# Tuning a minibinder against thiol-disulfide oxidoreductase DCC

The target is the thiol-disulfide oxidoreductase DCC from Cyanobacterium.

Target sequence: MSSANYIIIYDGNCNLCVNFTKLLERFDRGKLFRYIPMQNTAILETLNITPQDCEQGMILKKIEDNSLIWQGSEAAEKIIELLPNGQLFINAYRSIPNLKFIGDKSYLKIRDNRYQWFGGREKTYYSPYNLNCKNNSDCLVN

Starting binder: GEEEEEEEEEELEEQVEMLMFIAQNAFFGDSPGGFALAAEEILKEEEEDEEDEEEDEELKELFKQAAEEFEALKDRLLAEIRKQ

Predicted starting complex, target first:
Amino acid sequence: MSSANYIIIYDGNCNLCVNFTKLLERFDRGKLFRYIPMQNTAILETLNITPQDCEQGMILKKIEDNSLIWQGSEAAEKIIELLPNGQLFINAYRSIPNLKFIGDKSYLKIRDNRYQWFGGREKTYYSPYNLNCKNNSDCLVN
Amino acid sequence: GEEEEEEEEEELEEQVEMLMFIAQNAFFGDSPGGFALAAEEILKEEEEDEEDEEEDEELKELFKQAAEEFEALKDRLLAEIRKQ
Repeated sequence: MSSANYIIIYDGNCNLCVNFTKLLERFDRGKLFRYIPMQNTAILETLNITPQDCEQGMILKKIEDNSLIWQGSEAAEKIIELLPNGQLFINAYRSIPNLKFIGDKSYLKIRDNRYQWFGGREKTYYSPYNLNCKNNSDCLVN
Repeated sequence: GEEEEEEEEEELEEQVEMLMFIAQNAFFGDSPGGFALAAEEILKEEEEDEEDEEEDEELKELFKQAAEEFEALKDRLLAEIRKQ
């Protein structure tokens, strides 16, 4: 089995979104996820993902199954769920009254104001853990 | 041994802290200021659609409770994992 099972499509020009991506890179170290900026439209076309699809939030897609796609706060929850002890974290998150409700509303407002509130960048961030990386050692060695 | 248990506990706490930080970034921004901005914007929309001071105060309290519960989530998760 290859070392990665999922693709995360993020806004590579959004500072908050890049910071989120970098946190995941540090935690996962390329084991589960590969990261593609939404600005890489050529790759998105090969995945049958349109620029309009990306407007609704971050996308998580399972590499071998086109029917398994999550977006927005649901994608964030699934990403966390897949991390070590992440299922227990998400179970606790969902069990606390109103926490998921508030988190979902907060996600939408942050999404719509992400550049205004957290700033943007002119150079798109490209993760070293991209689709050309076949295993963790290749990604790290360059 | 006792030394190995302490290392495993520290690794667990670091892992849970990383989960907290990742979730914070995803849902509430990369700082407490980001959550406050999101809460303020949501409350502005509620005022535009329907105005009721009691409902606004209830929504403000709900945001405060959610922030407190989220910060408490680390200890709750550690306790749950330790029961396994």

All the structures and binding effects described here come from computation, and none has been measured.

## Helix 1, the following loop and helix 3

The first mutant is M18F/G29I, with the starting binder as the baseline. Binder M18 in helix 1 rests on target F27, while G29 in the following loop grazes target L16, I110 and F118. The predicted effect is strongly negative. No reliable bound structure emerges, so there are no new contacts to read. Possibly the loop needs glycine's small size or backbone freedom.

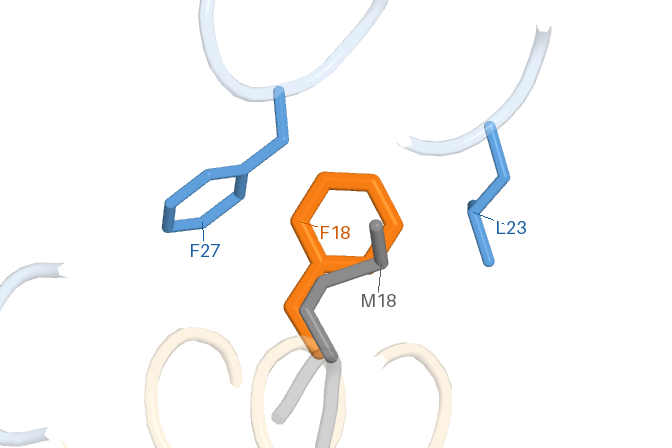
M18F near target L23 and F27, with the old side chain gray, the new one orange and target residues blue. In every panel, a dashed line is a polar contact in that particular model; the text follows the consensus of the predictions, so the two can differ.

Q15L/A26I changes two helix 1 positions. Q15 touches target F27 and P84 and hydrogen-bonds to N85, and A26 sits against target F20. This mutant is predicted to bind much more weakly. L15 keeps only target F27, while I26 reaches target A76 and I80 as well as F20. Despite that extra reach, a branched side chain may crowd a spot sized for alanine.

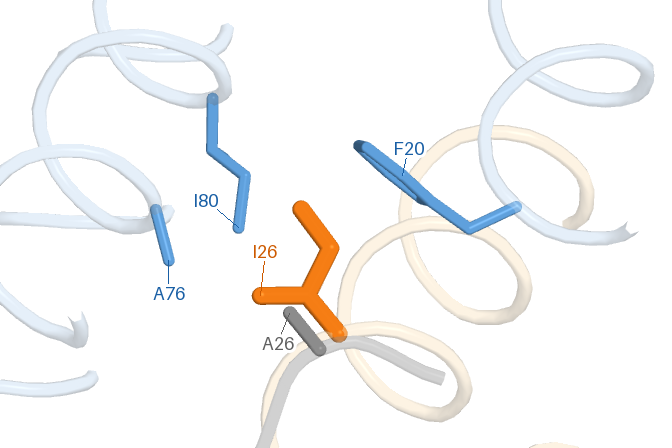
A26I with target F20, A76 and I80.

On helix 3, F70M/L77G replaces a phenylalanine that skims target F89 and L99 and a leucine that lies against target L88 and F89. The calculation disfavors it. M70 settles onto target L99, but G77 hardly reaches F89 and A92. Glycine probably costs both hydrophobic coverage and helix stability.

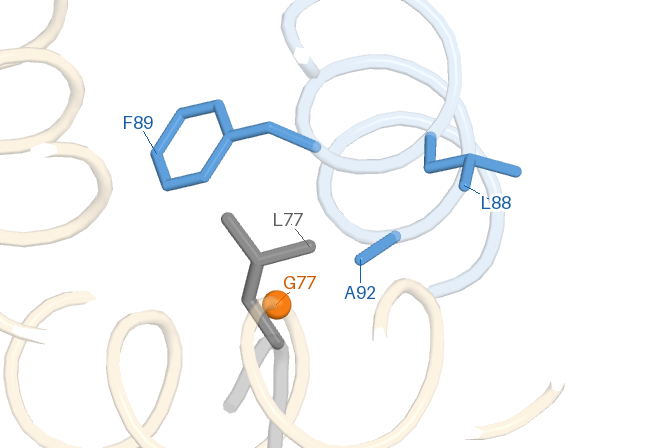
L77G beside target L88, F89 and A92.

A66L/E69S alters the same helix, where A66 meets target I102 and E69 meets target I96. It underperforms badly in silico, and the binder cannot be placed with confidence. Leucine may be too large for the space against target I102, though no contacts are available to check this.

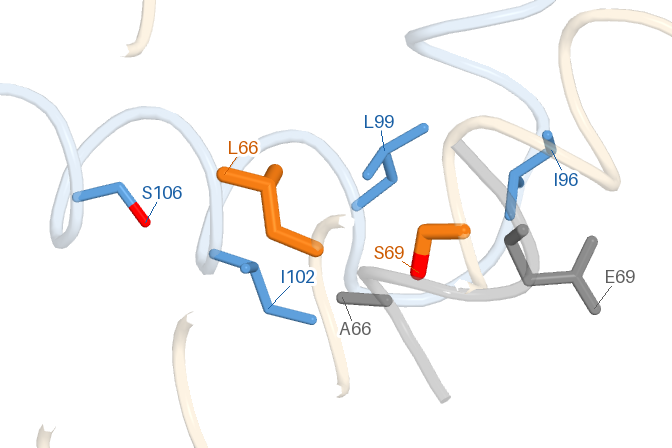
A66L/E69S with target I96, L99, I102 and S106.

In L19E/E45Y, the original leucine nestles among target F27, L83, N85, G86 and F89, and helix 2's E45 forms a salt bridge with target K109. Binding is predicted to be weaker. E19 hydrogen-bonds to target N85, including its backbone, but leaves G86 and F89. Y45 trades the salt bridge for contact with target W117. The new interactions apparently do not repay a lost ion pair and a charge placed in a largely greasy patch.

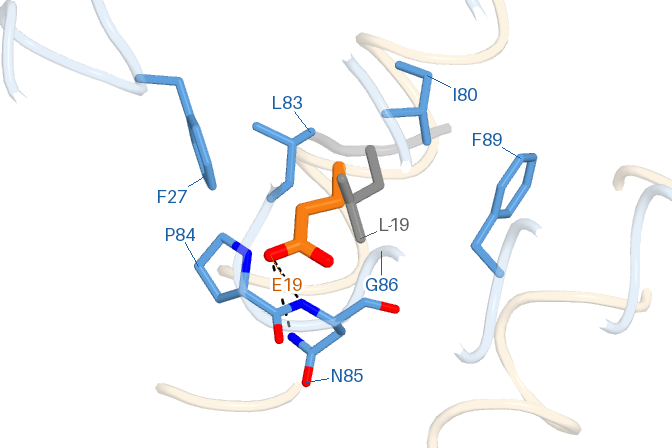
L19E among target F27, I80, L83, P84, N85, G86 and F89.

## Around the end of helix 1

A26D/E46Q changes the alanine against target F20 and a helix 2 glutamate with no consistent target partner. The calculation strongly disfavors the pair. D26 touches target F20 and A76, and Q46 remains unengaged. The likely cost is stripping water from aspartate in a nonpolar site. As with isoleucine, size may also matter.

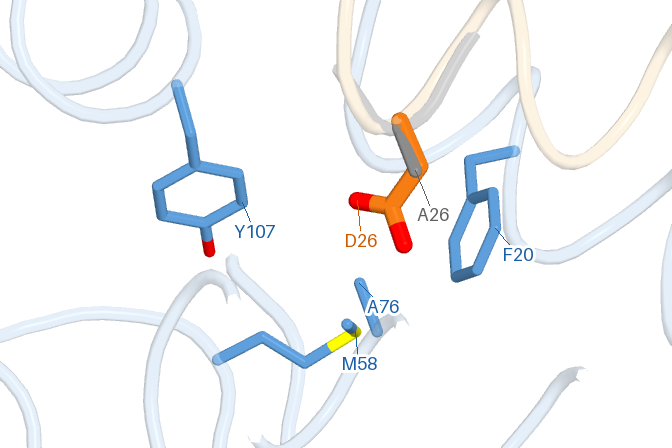
A26D with target F20, M58, A76 and Y107.

Next door is F27E/F28I. Binder F27 lies among target S73, A76, E77, I80, Y93 and G103, with a backbone hydrogen bond to S106, and binder F28 covers target G103 and S106. Predicted binding is far weaker. The model finds no trustworthy arrangement for the complex. Given how enclosed binder F27 is, replacing its ring with a charge plausibly removes an anchor, although F28I may contribute.

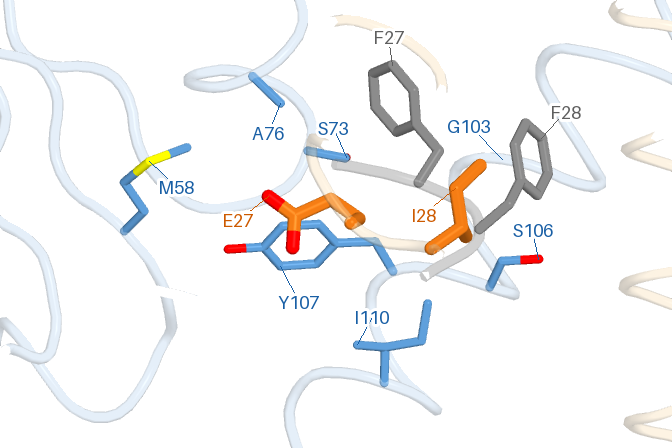
F27E/F28I among target M58, S73, A76, G103, S106, Y107 and I110.

G29L/L62E swaps the loop glycine near target L16, I110 and F118, plus a helix 3 leucine that contacts target N98. The result is a large negative predicted effect. L29 only brushes target I110, E62 only brushes I102, and binder I22 loses target F20. Both mutants with a bulky residue 29 fare poorly, which suggests that the loop prefers glycine, but neither isolates that swap.

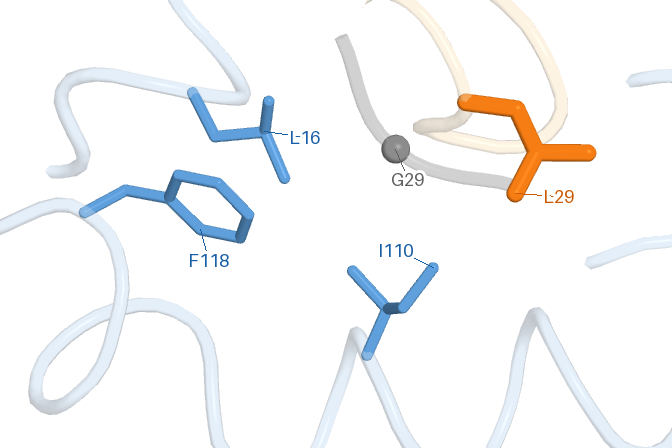
G29L near target L16, I110 and F118.

Q15A/D30N shortens the glutamine that meets target F27, P84 and N85, and neutralizes the loop aspartate resting on target L16. In silico, it underperforms by a wide margin. A15 retains just a glancing contact with target F27, whereas N30 stays on L16. The lost hydrogen bond to target N85 could matter, as could a role for aspartate in shaping the loop. The contacts do not decide between them.

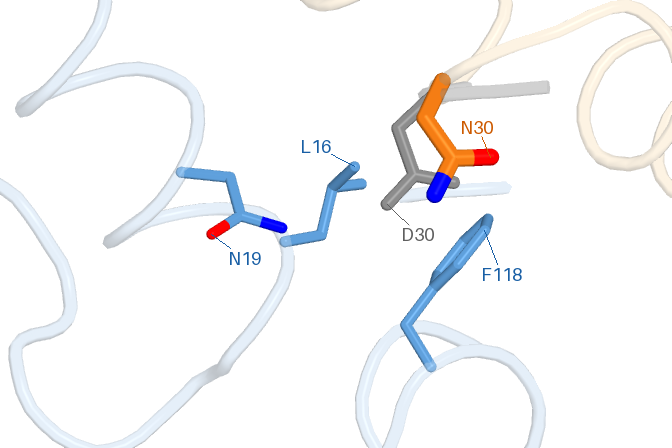
D30N with target L16, N19 and F118.

N25T/E69A involves an asparagine against target F20 and the glutamate against target I96. The predicted effect is about neutral, so the baseline stays. T25 spreads across target L16, F20 and L23, A69 still reaches I96, and binder A38 loses target W117. Either both swaps are tolerated or their effects cancel.

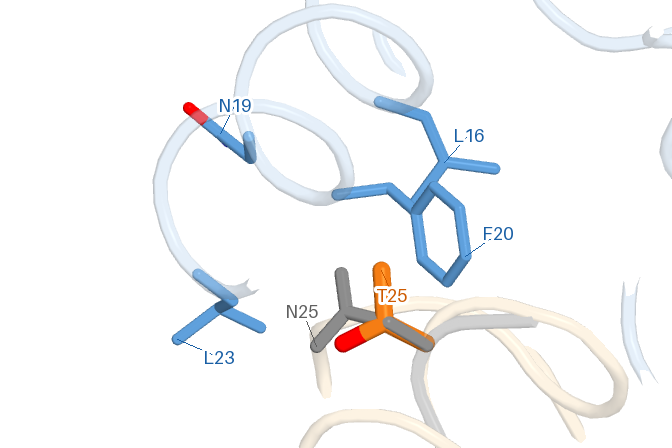
N25T beside target L16, N19, F20 and L23.

## Helix 2 and the surrounding hydrophobic contacts

Both swaps in F35Y/I42L lie on helix 2, where F35 touches target I102 and I42 lies along target K105 and K109. The mutant is disfavored by the calculation. Y35 has no stable partner, L42 moves to target W117, and binder L37 and A38 both lose that tryptophan. This looks like a less favorable seating of the helix, which cannot be pinned on either swap alone.

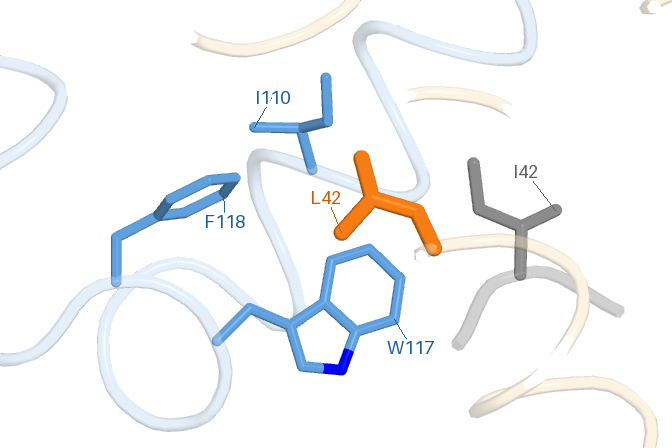
I42L with target I110, W117 and F118, the old binder overlaid on the new pose.

M18Y/F63S adds a ring where methionine meets target F27 and removes one where helix 3 meets target I102. It is predicted to bind more weakly. Y18 contacts target L23, R26 and F27, but S63 scarcely reaches I102, and binder F35 loses that residue too. Uncovering target I102 may outweigh anything the tyrosine adds.

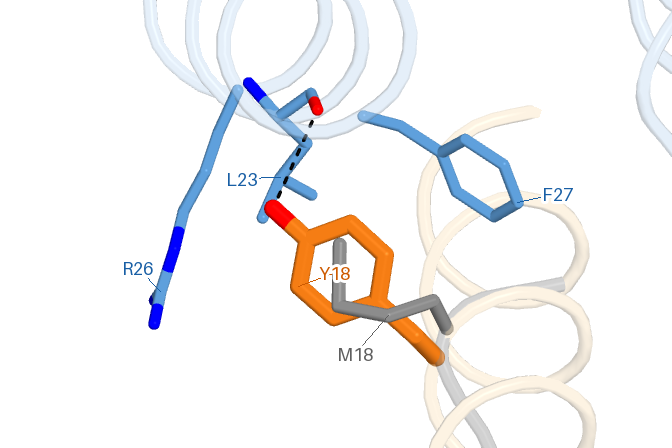
M18Y against target L23, R26 and F27.

L73A/L77I changes two helix 3 leucines. L73 spans target F89, A92, Y93 and I96, and L77 covers target L88 and F89. The predicted effect is negative. A73 keeps only a faint touch on target I96, while I77 contacts F89 and A92 but leaves L88. Alanine is probably too short for this hydrophobic surface, and isoleucine's different branching may not reproduce leucine's fit.

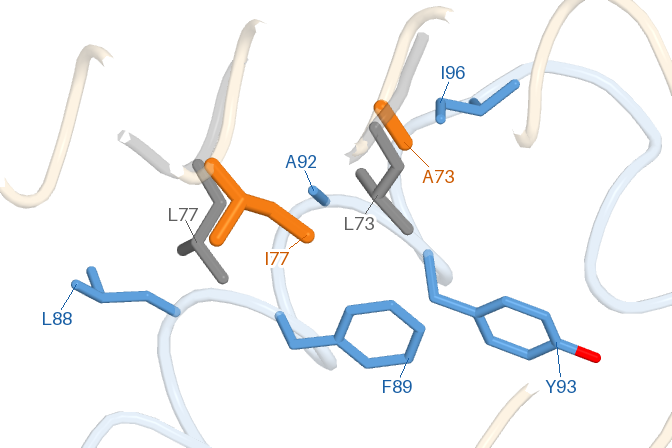
L73A/L77I with target L88, F89, A92, Y93 and I96.

A38K/I42E puts charges on helix 2, where A38 touches target S106 and W117 and I42 touches target K105 and K109. Predicted binding is essentially unchanged, and neither swap is kept. K38 stays on target W117 and E42 forms a salt bridge with K109, while binder F28 shifts from target G103 and S106 to L99. The ion pair may simply offset the packing given up.

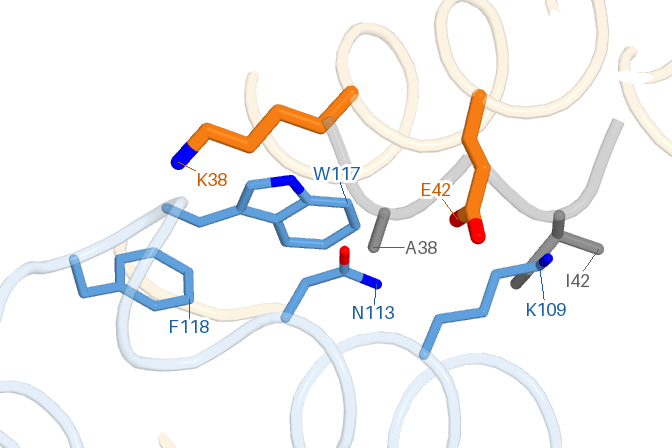
A38K/I42E with target K109, N113, W117 and F118, the old binder overlaid on the new pose.

L37N/E69A replaces the leucine on target W117 and, again, the glutamate on target I96. This one underperforms in silico. N37 makes no lasting target contact, and A69 now meets target L99. Since E69A also appears in a neutral mutant, suspicion falls on the loss of leucine's nonpolar contact with the tryptophan ring.

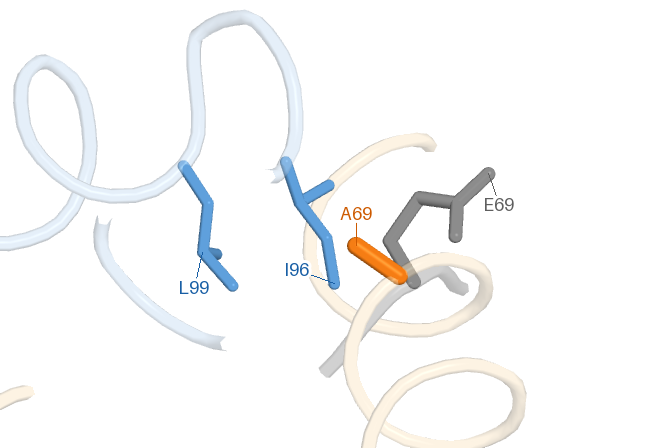
E69A near target I96 and L99.

N25T/G34I revisits the asparagine on target F20 and changes a helix 2 glycine that only grazes target W117 and F118. The mutant is predicted to bind more tightly, and both swaps enter the baseline. T25 keeps target F20, while I34 fits against I110, W117 and F118. Isoleucine likely fills vacant hydrophobic space and may steady the helix. That makes G34I the more plausible contributor, though it is not tested alone.

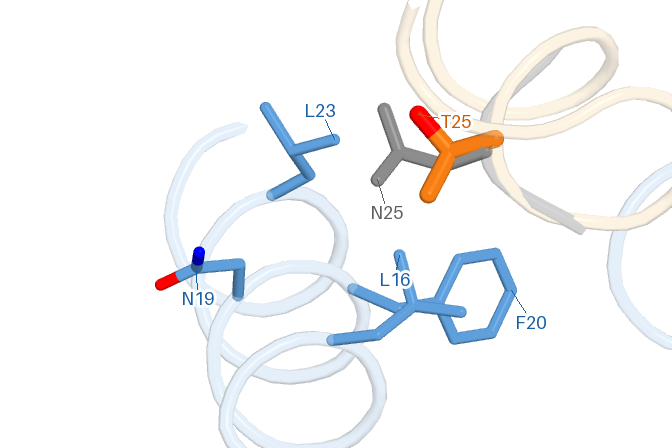
N25T with target L16, N19, F20 and L23.

Q15S/F35Y is built on this baseline, in which Q15 touches target F27 and hydrogen-bonds to N85, and F35 contacts target I102 and S106. The calculation favors it, so both swaps carry forward. S15 merely skims target F27, Y35 holds I102, and binder A38 gains target K109. These contacts do not readily explain the gain. Evidently the Q15 hydrogen bond is dispensable here, and the earlier F35Y/I42L result may reflect I42L or the different background.

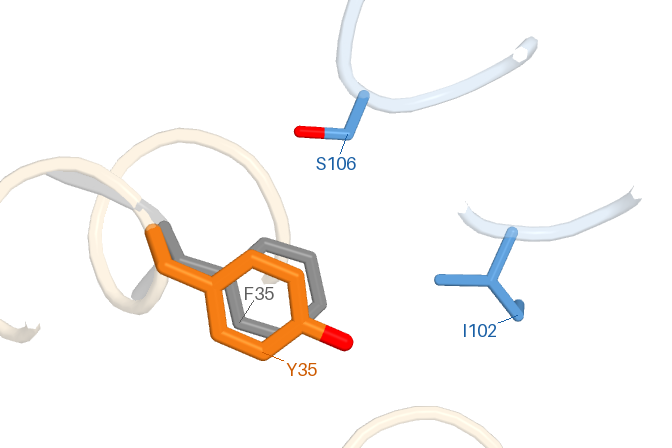
F35Y beside target I102 and S106.

F21E/L77V changes the helix 1 ring on target L23 and the helix 3 leucine on target L88 and F89. Relative to the updated baseline, the predicted effect is negative. E21 still touches target L23, V77 keeps F89 but loses L88, and binder Y35 slips off target I102. Glutamate is probably a poor partner for leucine. All three replacements of binder L77 also give up its contact with target L88, each in a disfavored mutant.

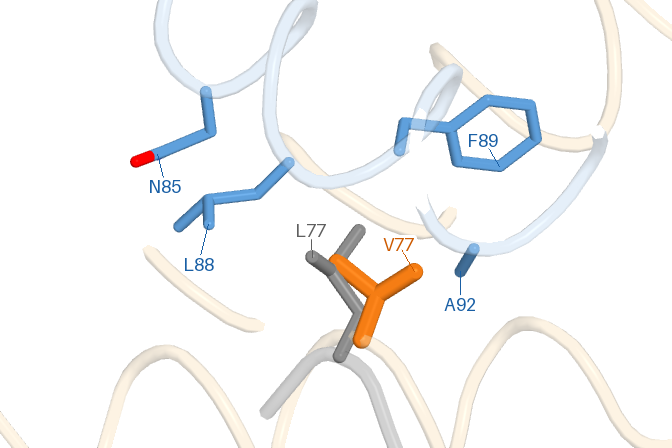
L77V with target N85, L88, F89 and A92.

## The whole interface

The best design is Q15S/N25T/G34I/F35Y. Its interface is modelled with confidence, and it is predicted to bind much more tightly than the starting binder.

Final binder: GEEEEEEEEEELEESVEMLMFIAQTAFFGDSPGIYALAAEEILKEEEEDEEDEEEDEELKELFKQAAEEFEALKDRLLAEIRKQ

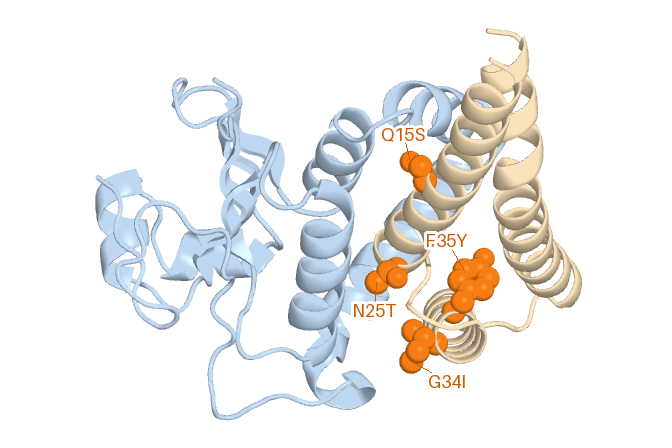
The final complex, with the target pale blue, the binder pale orange and side chains that differ from the start as orange spheres.

The predictions favor a broad hydrophobic face across all three helices, although paired swaps leave single-position preferences tentative. On helix 1, that means aromatic binder F27 and F28 around target I80, Y93 and G103, nonpolar L19, F21 and I22, and a small A26 against target F20. Threonine fits at 25, serine is acceptable at 15, and the loop does best with G29 and D30 intact.

On helix 2, the calculations favor I34 against target I110, W117 and F118, L37 on target W117, and an aromatic residue 35 by target I102. Acidic E45 and E46 complement target K109 and K105 in the final model. Helix 3 does best with L62, F63 and a small A66 around target I102, and with leucines at 73 and 77 covering target L88, F89 and I96.

The predictions argue against bulk at binder positions 26, 29 and 66, acids at 19, 21, 26, 27 and 62, and trading the large hydrophobic side chains at 37, 63, 73 and 77 for small or polar ones.